# Mutating a nanobody against a head decoration protein

Target, a head decoration protein from Alphaproteobacteria: MAQRSRYTPSGRAQASRRADARGKLPVNSVAPAITGTATEGETLSLSTGTWSNTPDAYARIWKRDGVVISGATGATYVLTENDVGAVISGSVKATNLGVSAVANSNVTDEVAAAE

Starting binder, a 126-residue nanobody (VHH): QVQLQESGGGLVQAGGSLRLSCAASGNISSFRRLGWYRQAPGKERELVASIGRYGRTLYADSVKGRFTISRDNAKNTVYLQMNSLKPEDTAVYYCAAADPSSPPVYRYDASRMDYWGQGTQVTVSS

Modelled complex:
Amino acid sequence: MAQRSRYTPSGRAQASRRADARGKLPVNSVAPAITGTATEGETLSLSTGTWSNTPDAYARIWKRDGVVISGATGATYVLTENDVGAVISGSVKATNLGVSAVANSNVTDEVAAAE
Amino acid sequence: QVQLQESGGGLVQAGGSLRLSCAASGNISSFRRLGWYRQAPGKERELVASIGRYGRTLYADSVKGRFTISRDNAKNTVYLQMNSLKPEDTAVYYCAAADPSSPPVYRYDASRMDYWGQGTQVTVSS
């Protein structure tokens, strides 16, 4: 019957699927980790750690003595003279379809001066 | 055994200066952090100033610009120069050190320090 095809309300089901398609919260099971030599001029790496719910994106922040280092958002960070004597840490924000959680890394030893 | 001994405390008028000294029995160049802490009656022990192996310093906001921490590795001594003293600086001042085996941290609250001196009284009269 052609009359039944005019009543094709797909919007509610689709809207419900779009609202329910929000990502599940990532849960950190292995913390992000900083590796590398804590010496001026050396490069540190920050891993994402391991997360549930298959994150589709990661964002990194690097910190000097707990204070965000402006502009340092990469997977690596090159130590400068401003870092000497400070400890370095970081955090990773994992996102799954717009839902995010943050985990903190280890803290490095105090950064040694270059020779 | 590391031993720390403070000296230089006393009674001083507001606006005056004192220099505290902390003599160590061990090699202070090996400690992760050295610091001065204070405790007023009825309050918890709080960080005043600390200094790391590479000379990086940290001050409590309440003393910044008035107090200076320094160290003399040859004399195994750490100092606190206290200028422009206020009555609210009245407290027992403690020298403390963090062992190099202790984990690094952002701040060296009293709970993170491994060795303590006996303390020296500083009294600032108005």
């Amino acid at each position: 019957m052609a009359q039944r095809s005019r009543y094709t309300p797909s919007g509610r089901a689709q809207a419900s699927r779009r609202a329910d398609a929000r990502g599940k919260l990532p849960v950190n099971s292995v913390a992000p980790a900083i590796t590398g030599t804590a010496t001026e001029g050396e490069t540190l790496s920050l891993s994402t750690g391991t997360w549930s719910n298959t994150p589709d994106a990661y964002a990194r922040i690097w910190k000097r003595d707990g204070v965000v280092i402006s502009g340092a958002t990469g997977a690596t960070y090159v130590l400068t003279e401003n870092d000497v004597g400070a400890v370095i840490s970081g955090s990773v924000k994992a996102t799954n379809l717009g839902v995010s959680a943050v985990a903190n890394s280890n803290v490095t030893d105090e950064v040694a001066a270059a020779e | 055994q590391v031993q720390l001994q403070e000296s230089g405390g006393g009674l001083v008028q507001a606006g005056g200066s004192l220099r505290l000294s902390c003599a160590a029995s061990g090699n202070i160049s090996s400690f992760r952090r050295l610091g001065w802490y204070r405790q007023a009656p009825g309050k918890e022990r709080e960080l005043v100033a600390s200094i790391g192996r590479y000379g990086r310093t940290l001050y409590a906001d309440s003393v910044k610009g008035r107090f200076t921490i320094s160290r003399d590795n040859a004399k195994n001594t750490v100092y606190l120069q206290m200028n422009s003293l206020k009555p609210e600086d009245t407290a027992v001042y403690y020298c403390a050190a963090a062992d190099p085996s202790s984990p690094p941290v952002y701040r060296y609250d009293a709970s993170r320090m491994d060795y303590w001196g006996q303390g020296t009284q500083v009294t600032v009269s108005s």

The target site spans strand residues I34 and T35 and loop residues G36–T39, V84, G85, V87 and N106–A113. Numbering is sequential along each chain, with no antibody scheme applied. All structures and binding changes here are computed, and none is measured. Each mutant is built on the incumbent, the best design so far, and compared with it.

## R56Y/Y106F

Binder R56 lies in CDR2 and Y106 in CDR3. Neither has assignable contacts, since the starting binder has no reliable pose. The double mutant is predicted to engage the target more strongly and becomes the incumbent. Y56 rests against target V87 and E110, with a backbone hydrogen bond to E110, while F106 meets target N106. Both changes plausibly add nonpolar contact, but their shares cannot be separated.

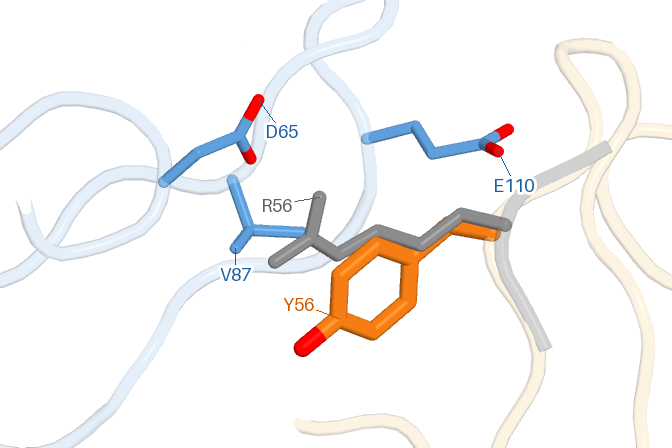
R56Y near target D65, V87 and E110, with the old binder overlaid on the new pose, the old side chain gray, the new one orange and target residues blue. Only one of the repeated predictions is pictured each time, with dashes for its possible hydrogen bonds; some don't hold up in repeat predictions, and the text doesn't count them.

## R107L

Binder R107, in CDR3, lies against target D109. With leucine here, predicted binding goes up, and the mutation is kept. L107 contacts target V87, V107 and D109, and pairs with V107 through a backbone hydrogen bond. A compact aliphatic group probably suits the two valines better than a long, charged one.

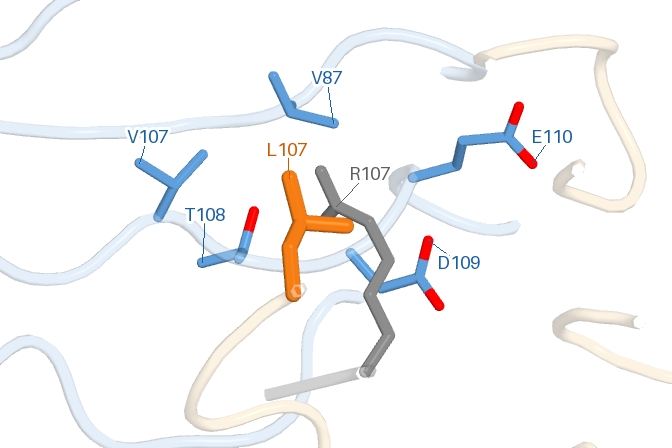
R107L with target V87, V107, T108, D109 and E110.

## V105G

Binder V105, also in CDR3, only grazes target N106 and V107. The glycine mutant appears, in the model, to bind more strongly and takes over as incumbent. G105 hydrogen-bonds to the backbone of target D109, and binder P104 now reaches target A112. Removing the side chain may let the loop settle closer.

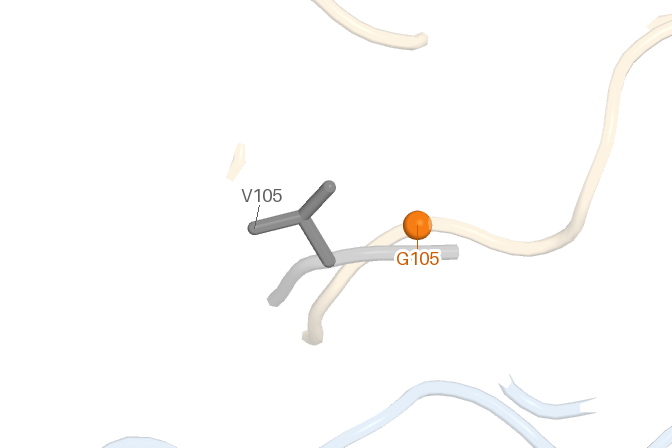
V105G, with the old binder overlaid on the new pose and no target residue close enough to draw.

## I28L

Binder I28, in CDR1, makes no lasting target contact. The mutant is predicted to engage about as strongly as the incumbent, which stays. L28 also remains off the interface. Binder L107 loses contact with target V87, apparently at little cost.

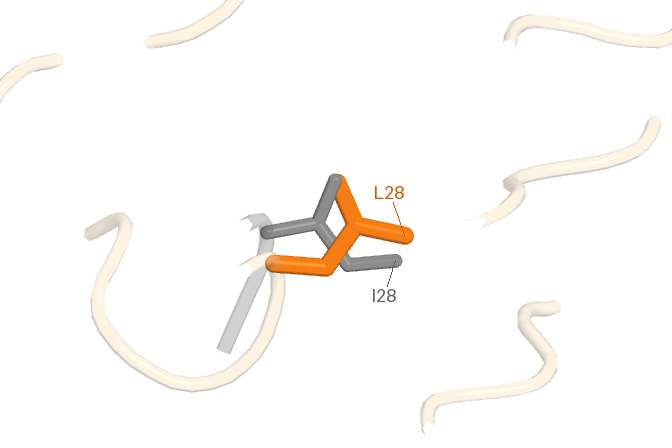
I28L, with no target residue close enough to draw.

## L107Y

In the incumbent, binder L107 touches target V87, V107, T108 and D109 and pairs with the V107 backbone. With tyrosine, predicted binding drops sharply, so leucine stays. Y107 keeps the backbone bond but no longer packs against V107. Binder G105 gains a further hydrogen bond to target D109, yet binder Y54 loses target V84 and binder P104 loses target A112. The larger ring may push neighboring parts of the interface apart.

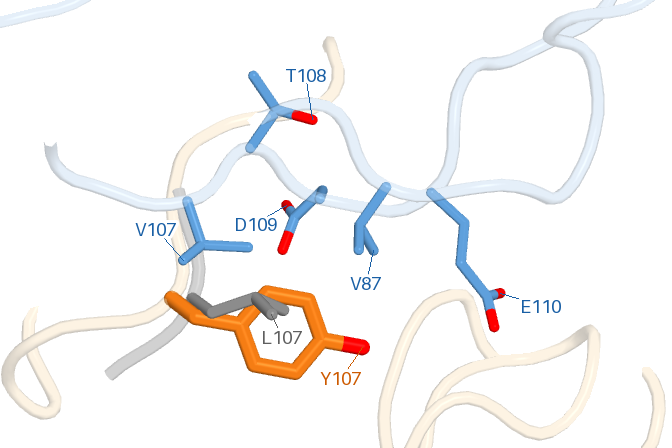
L107Y with target V87, V107, T108, D109 and E110.

## S29D

Binder S29, in CDR1, has no consistent contact with the target. The mutant's computed binding looks about equal to the incumbent's, and it is not adopted. D29 finds no partner either, so its charge probably sits too far away to matter.

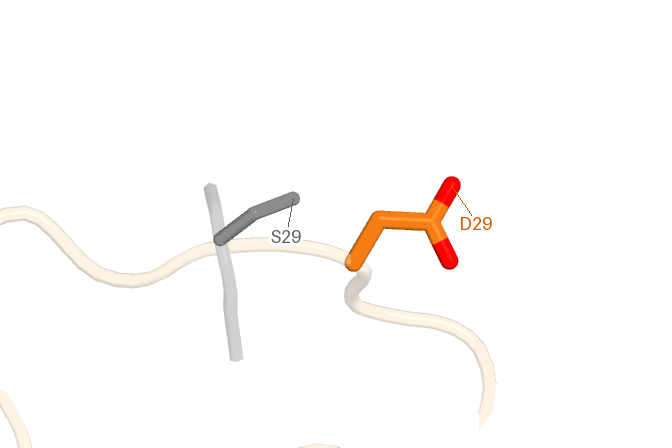
S29D, with the old binder overlaid on the new pose and no target residue close enough to draw.

## Y56D

Binder Y56 covers target V87 and E110, and its backbone bonds to E110. The aspartate mutant is predicted to engage far less strongly and is dropped. No dependable pose emerges. The likely cost is twofold: the ring leaves V87, and a negative charge arrives beside E110.

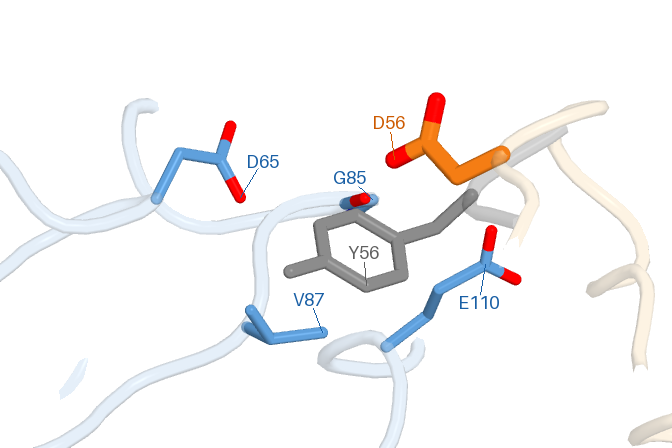
Y56D overlaid on the incumbent's pose, with target D65, G85, V87 and E110.

## Y54K/G105N

Binder Y54, in CDR2, lies on target V84, G85 and E110, with a backbone hydrogen bond to E110. Binder G105 pairs with the backbone of target D109. Predicted binding falls steeply for this pair, and neither mutation is kept. The model cannot place the mutant with confidence. Loss of the ring, crowding at binder position 105, or both could be responsible.

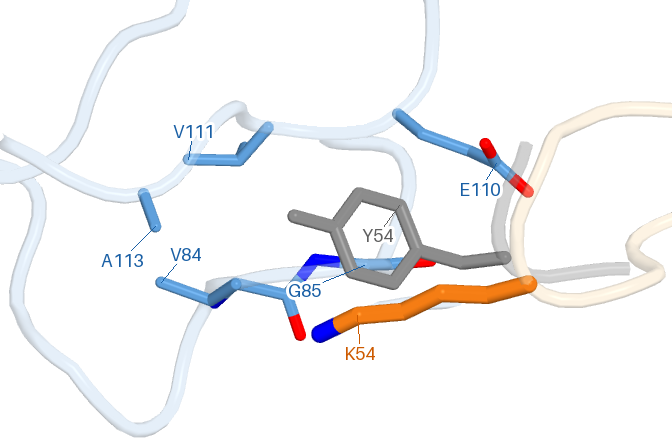
Y54K, with the mutant overlaid on the incumbent's pose, near target V84, G85, E110, V111 and A113.

## L107D

Binder L107 sits among target V87, V107, T108 and D109. The aspartate mutant appears in the model to bind far less strongly, and the incumbent stands. D107 merely brushes target V107, and the backbone pairing is gone. Binder F106 gives up its packing on target N106, V107 and T108, instead touching T35 and hydrogen-bonding to N106, while binder P104 meets target D109. A carboxylate likely fits poorly between the valines and acidic D109, displacing the loop.

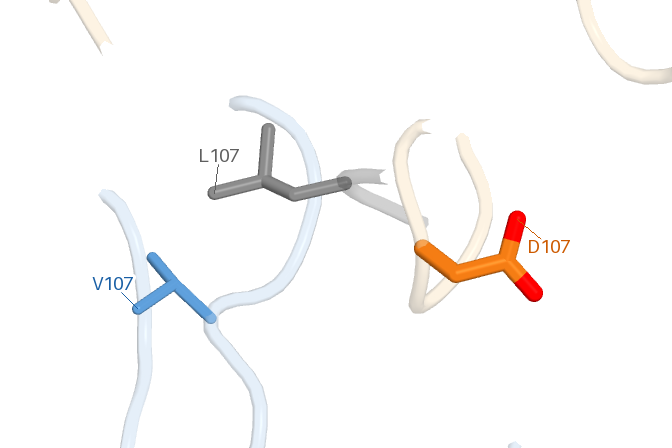
L107D near target V107, with the old binder overlaid on the new pose.

## F106L

Binder F106 spreads across target I34, N106, V107 and T108. The leucine mutant is predicted to engage less strongly and is set aside. Of those partners, L106 retains only N106. Hydrophobicity alone seems insufficient, and the ring's breadth probably lets it span this patch.

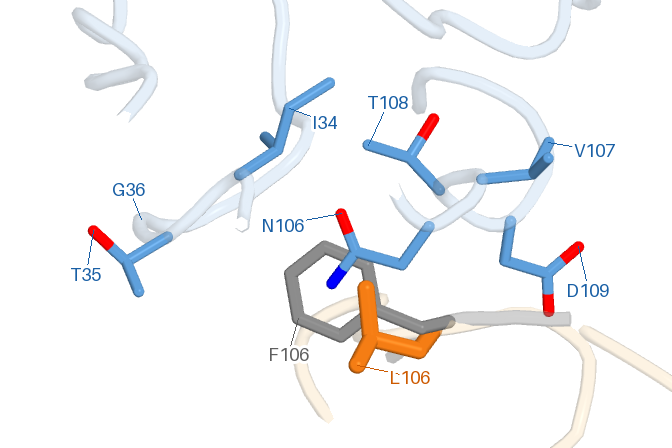
F106L with target I34–G36 and N106–D109.

## Y54H/F106M

Binder Y54 contacts target V84, G85 and E110, and binder F106 contacts target I34, N106, V107 and T108. With both replaced, predicted binding goes down a long way, so the incumbent stays. H54 keeps the backbone bond to E110 but packs only against G85. M106 touches I34, T35 and T108, and binder L107 loses target V87. Both replacements may cover their patches less well, though neither can be blamed individually.

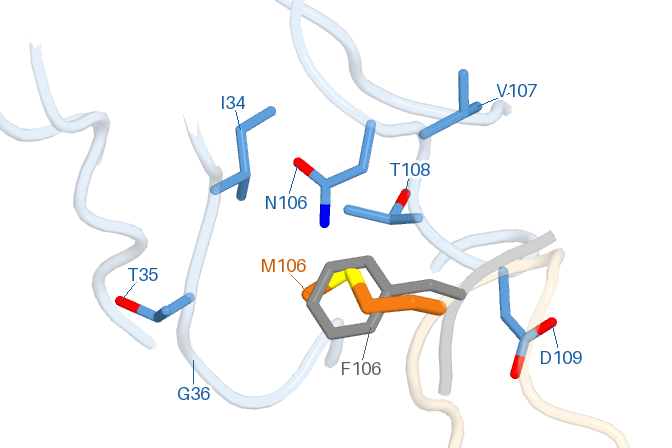
F106M, within the double mutant, with target I34–G36 and N106–D109.

## G52F

Binder G52, in CDR2, makes only glancing contact with target E110. The mutant's computed binding looks far weaker than the incumbent's, and glycine is retained. No trustworthy pose is found. A phenyl ring probably has no room where CDR2 closes around E110.

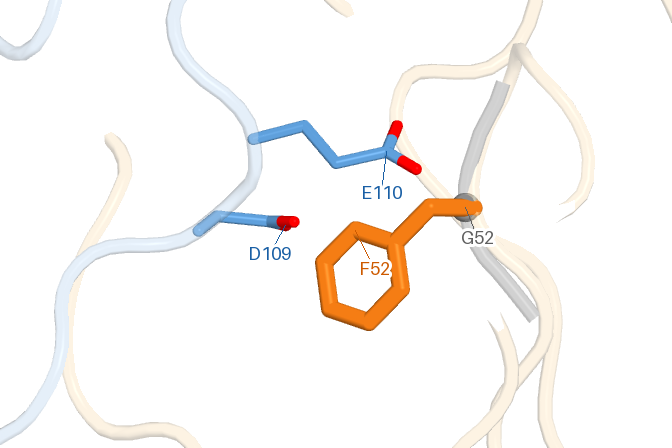
G52F overlaid on the incumbent's pose, with target D109 and E110.

## G105R

Binder G105 touches the target through its backbone bond with D109. The arginine mutant is predicted to engage less strongly and is not kept. That bond survives, and binder Y54 gains a hydrogen bond to the backbone of target A113, but binder P104 leaves target A112. Arginine forms no salt bridge, and its bulk may shift the loop.

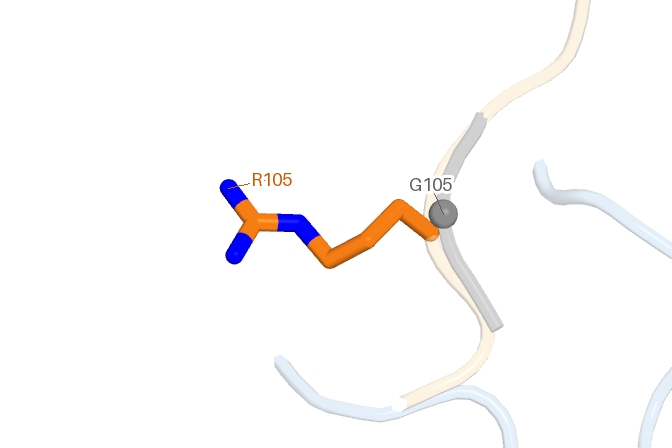
G105R, with no target residue close enough to draw.

## G105K

Lysine now replaces binder G105, the backbone partner of target D109. Predicted binding goes down, and glycine stays. As with arginine, the backbone bond persists while binder P104 loses target A112. Together with the original valine, this suggests that a side chain here hinders the loop's fit.

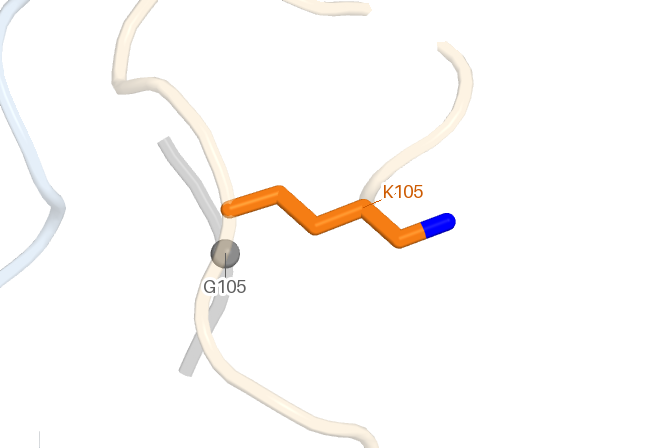
G105K, with no target residue close enough to draw.

## L34V

Binder L34, in CDR1, has no persistent target contact. The valine mutant appears in the model to bind more strongly and becomes the incumbent. V34 makes no steady contact either, so the contacts do not explain the gain. An indirect effect on the binder's own packing is possible.

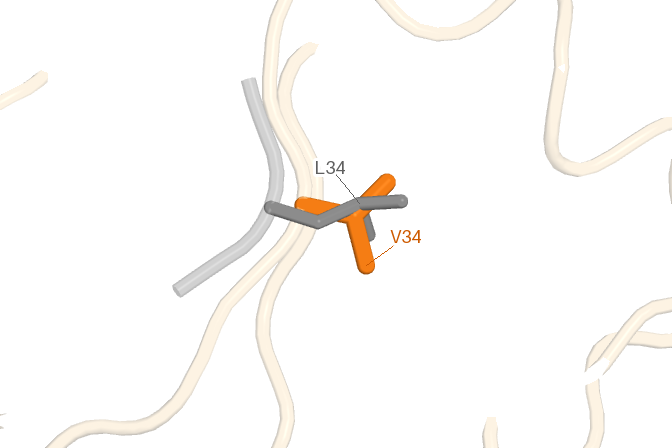
Binder L34V, with no target residue close enough to draw.

## F106R

Binder F106 lies over target I34, N106, V107 and T108. The arginine mutant is predicted to engage far less strongly and is discarded. It yields no reliable pose. A flexible, charged side chain is probably a poor substitute for a flat ring on this uncharged patch.

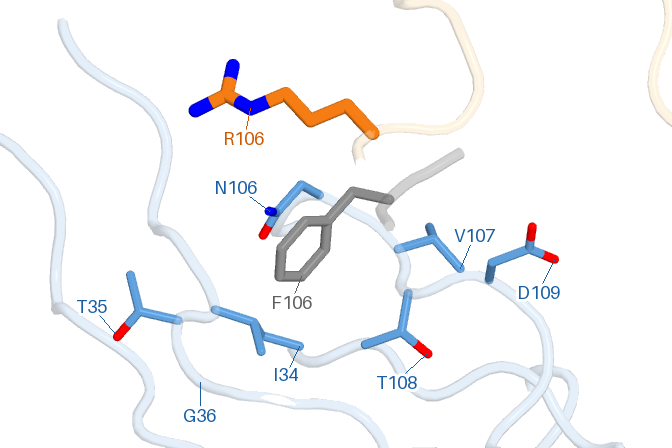
F106R overlaid on the incumbent's pose, with target I34–G36 and N106–D109.

## The final design

The best design overall carries L34V/R56Y/V105G/Y106F/R107L. Its predicted binding is far stronger than that of the start, and its modelled interface is moderately confident.

Final sequence: QVQLQESGGGLVQAGGSLRLSCAASGNISSFRRVGWYRQAPGKERELVASIGRYGYTLYADSVKGRFTISRDNAKNTVYLQMNSLKPEDTAVYYCAAADPSSPPGFLYDASRMDYWGQGTQVTVSS

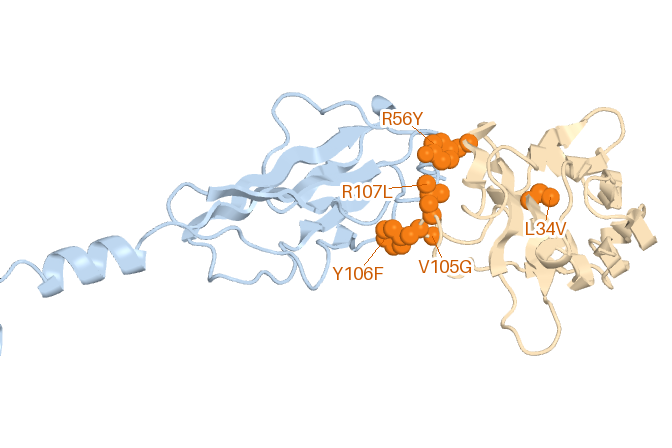
The whole final complex, with the target pale blue, the binder pale orange and side chains that differ from the start as orange spheres.

## What this target wants

The predictions favor a CDR3 that lies along target N106–D109, with binder G105 and L107 bonding backbone to backbone with target D109 and V107. Binder position 105 does best with no side chain, which seems to let P104, also in contact with target A38, reach target A112. Position 106 favors phenylalanine across target I34 and N106–T108. Position 107 favors a medium aliphatic side chain against target V87 and V107.

In CDR2, the backbone of binder R53–Y56 hydrogen-bonds to target E110. Binder Y56 covers target V87 and Y54 covers target V84 and G85, although Y54 is never mutated alone. In CDR1, binder R33 forms a salt bridge with target D109 but is untested. Valine is favored at binder position 34 for unclear reasons, while the changes tried at 28 and 29 make little difference.

On the binder, the predictions argue against aspartate at 56 or 107, a bulky ring at 52 or 107, and leucine or arginine at 106. They also disfavor arginine or lysine at 105, despite the acidic target residues nearby.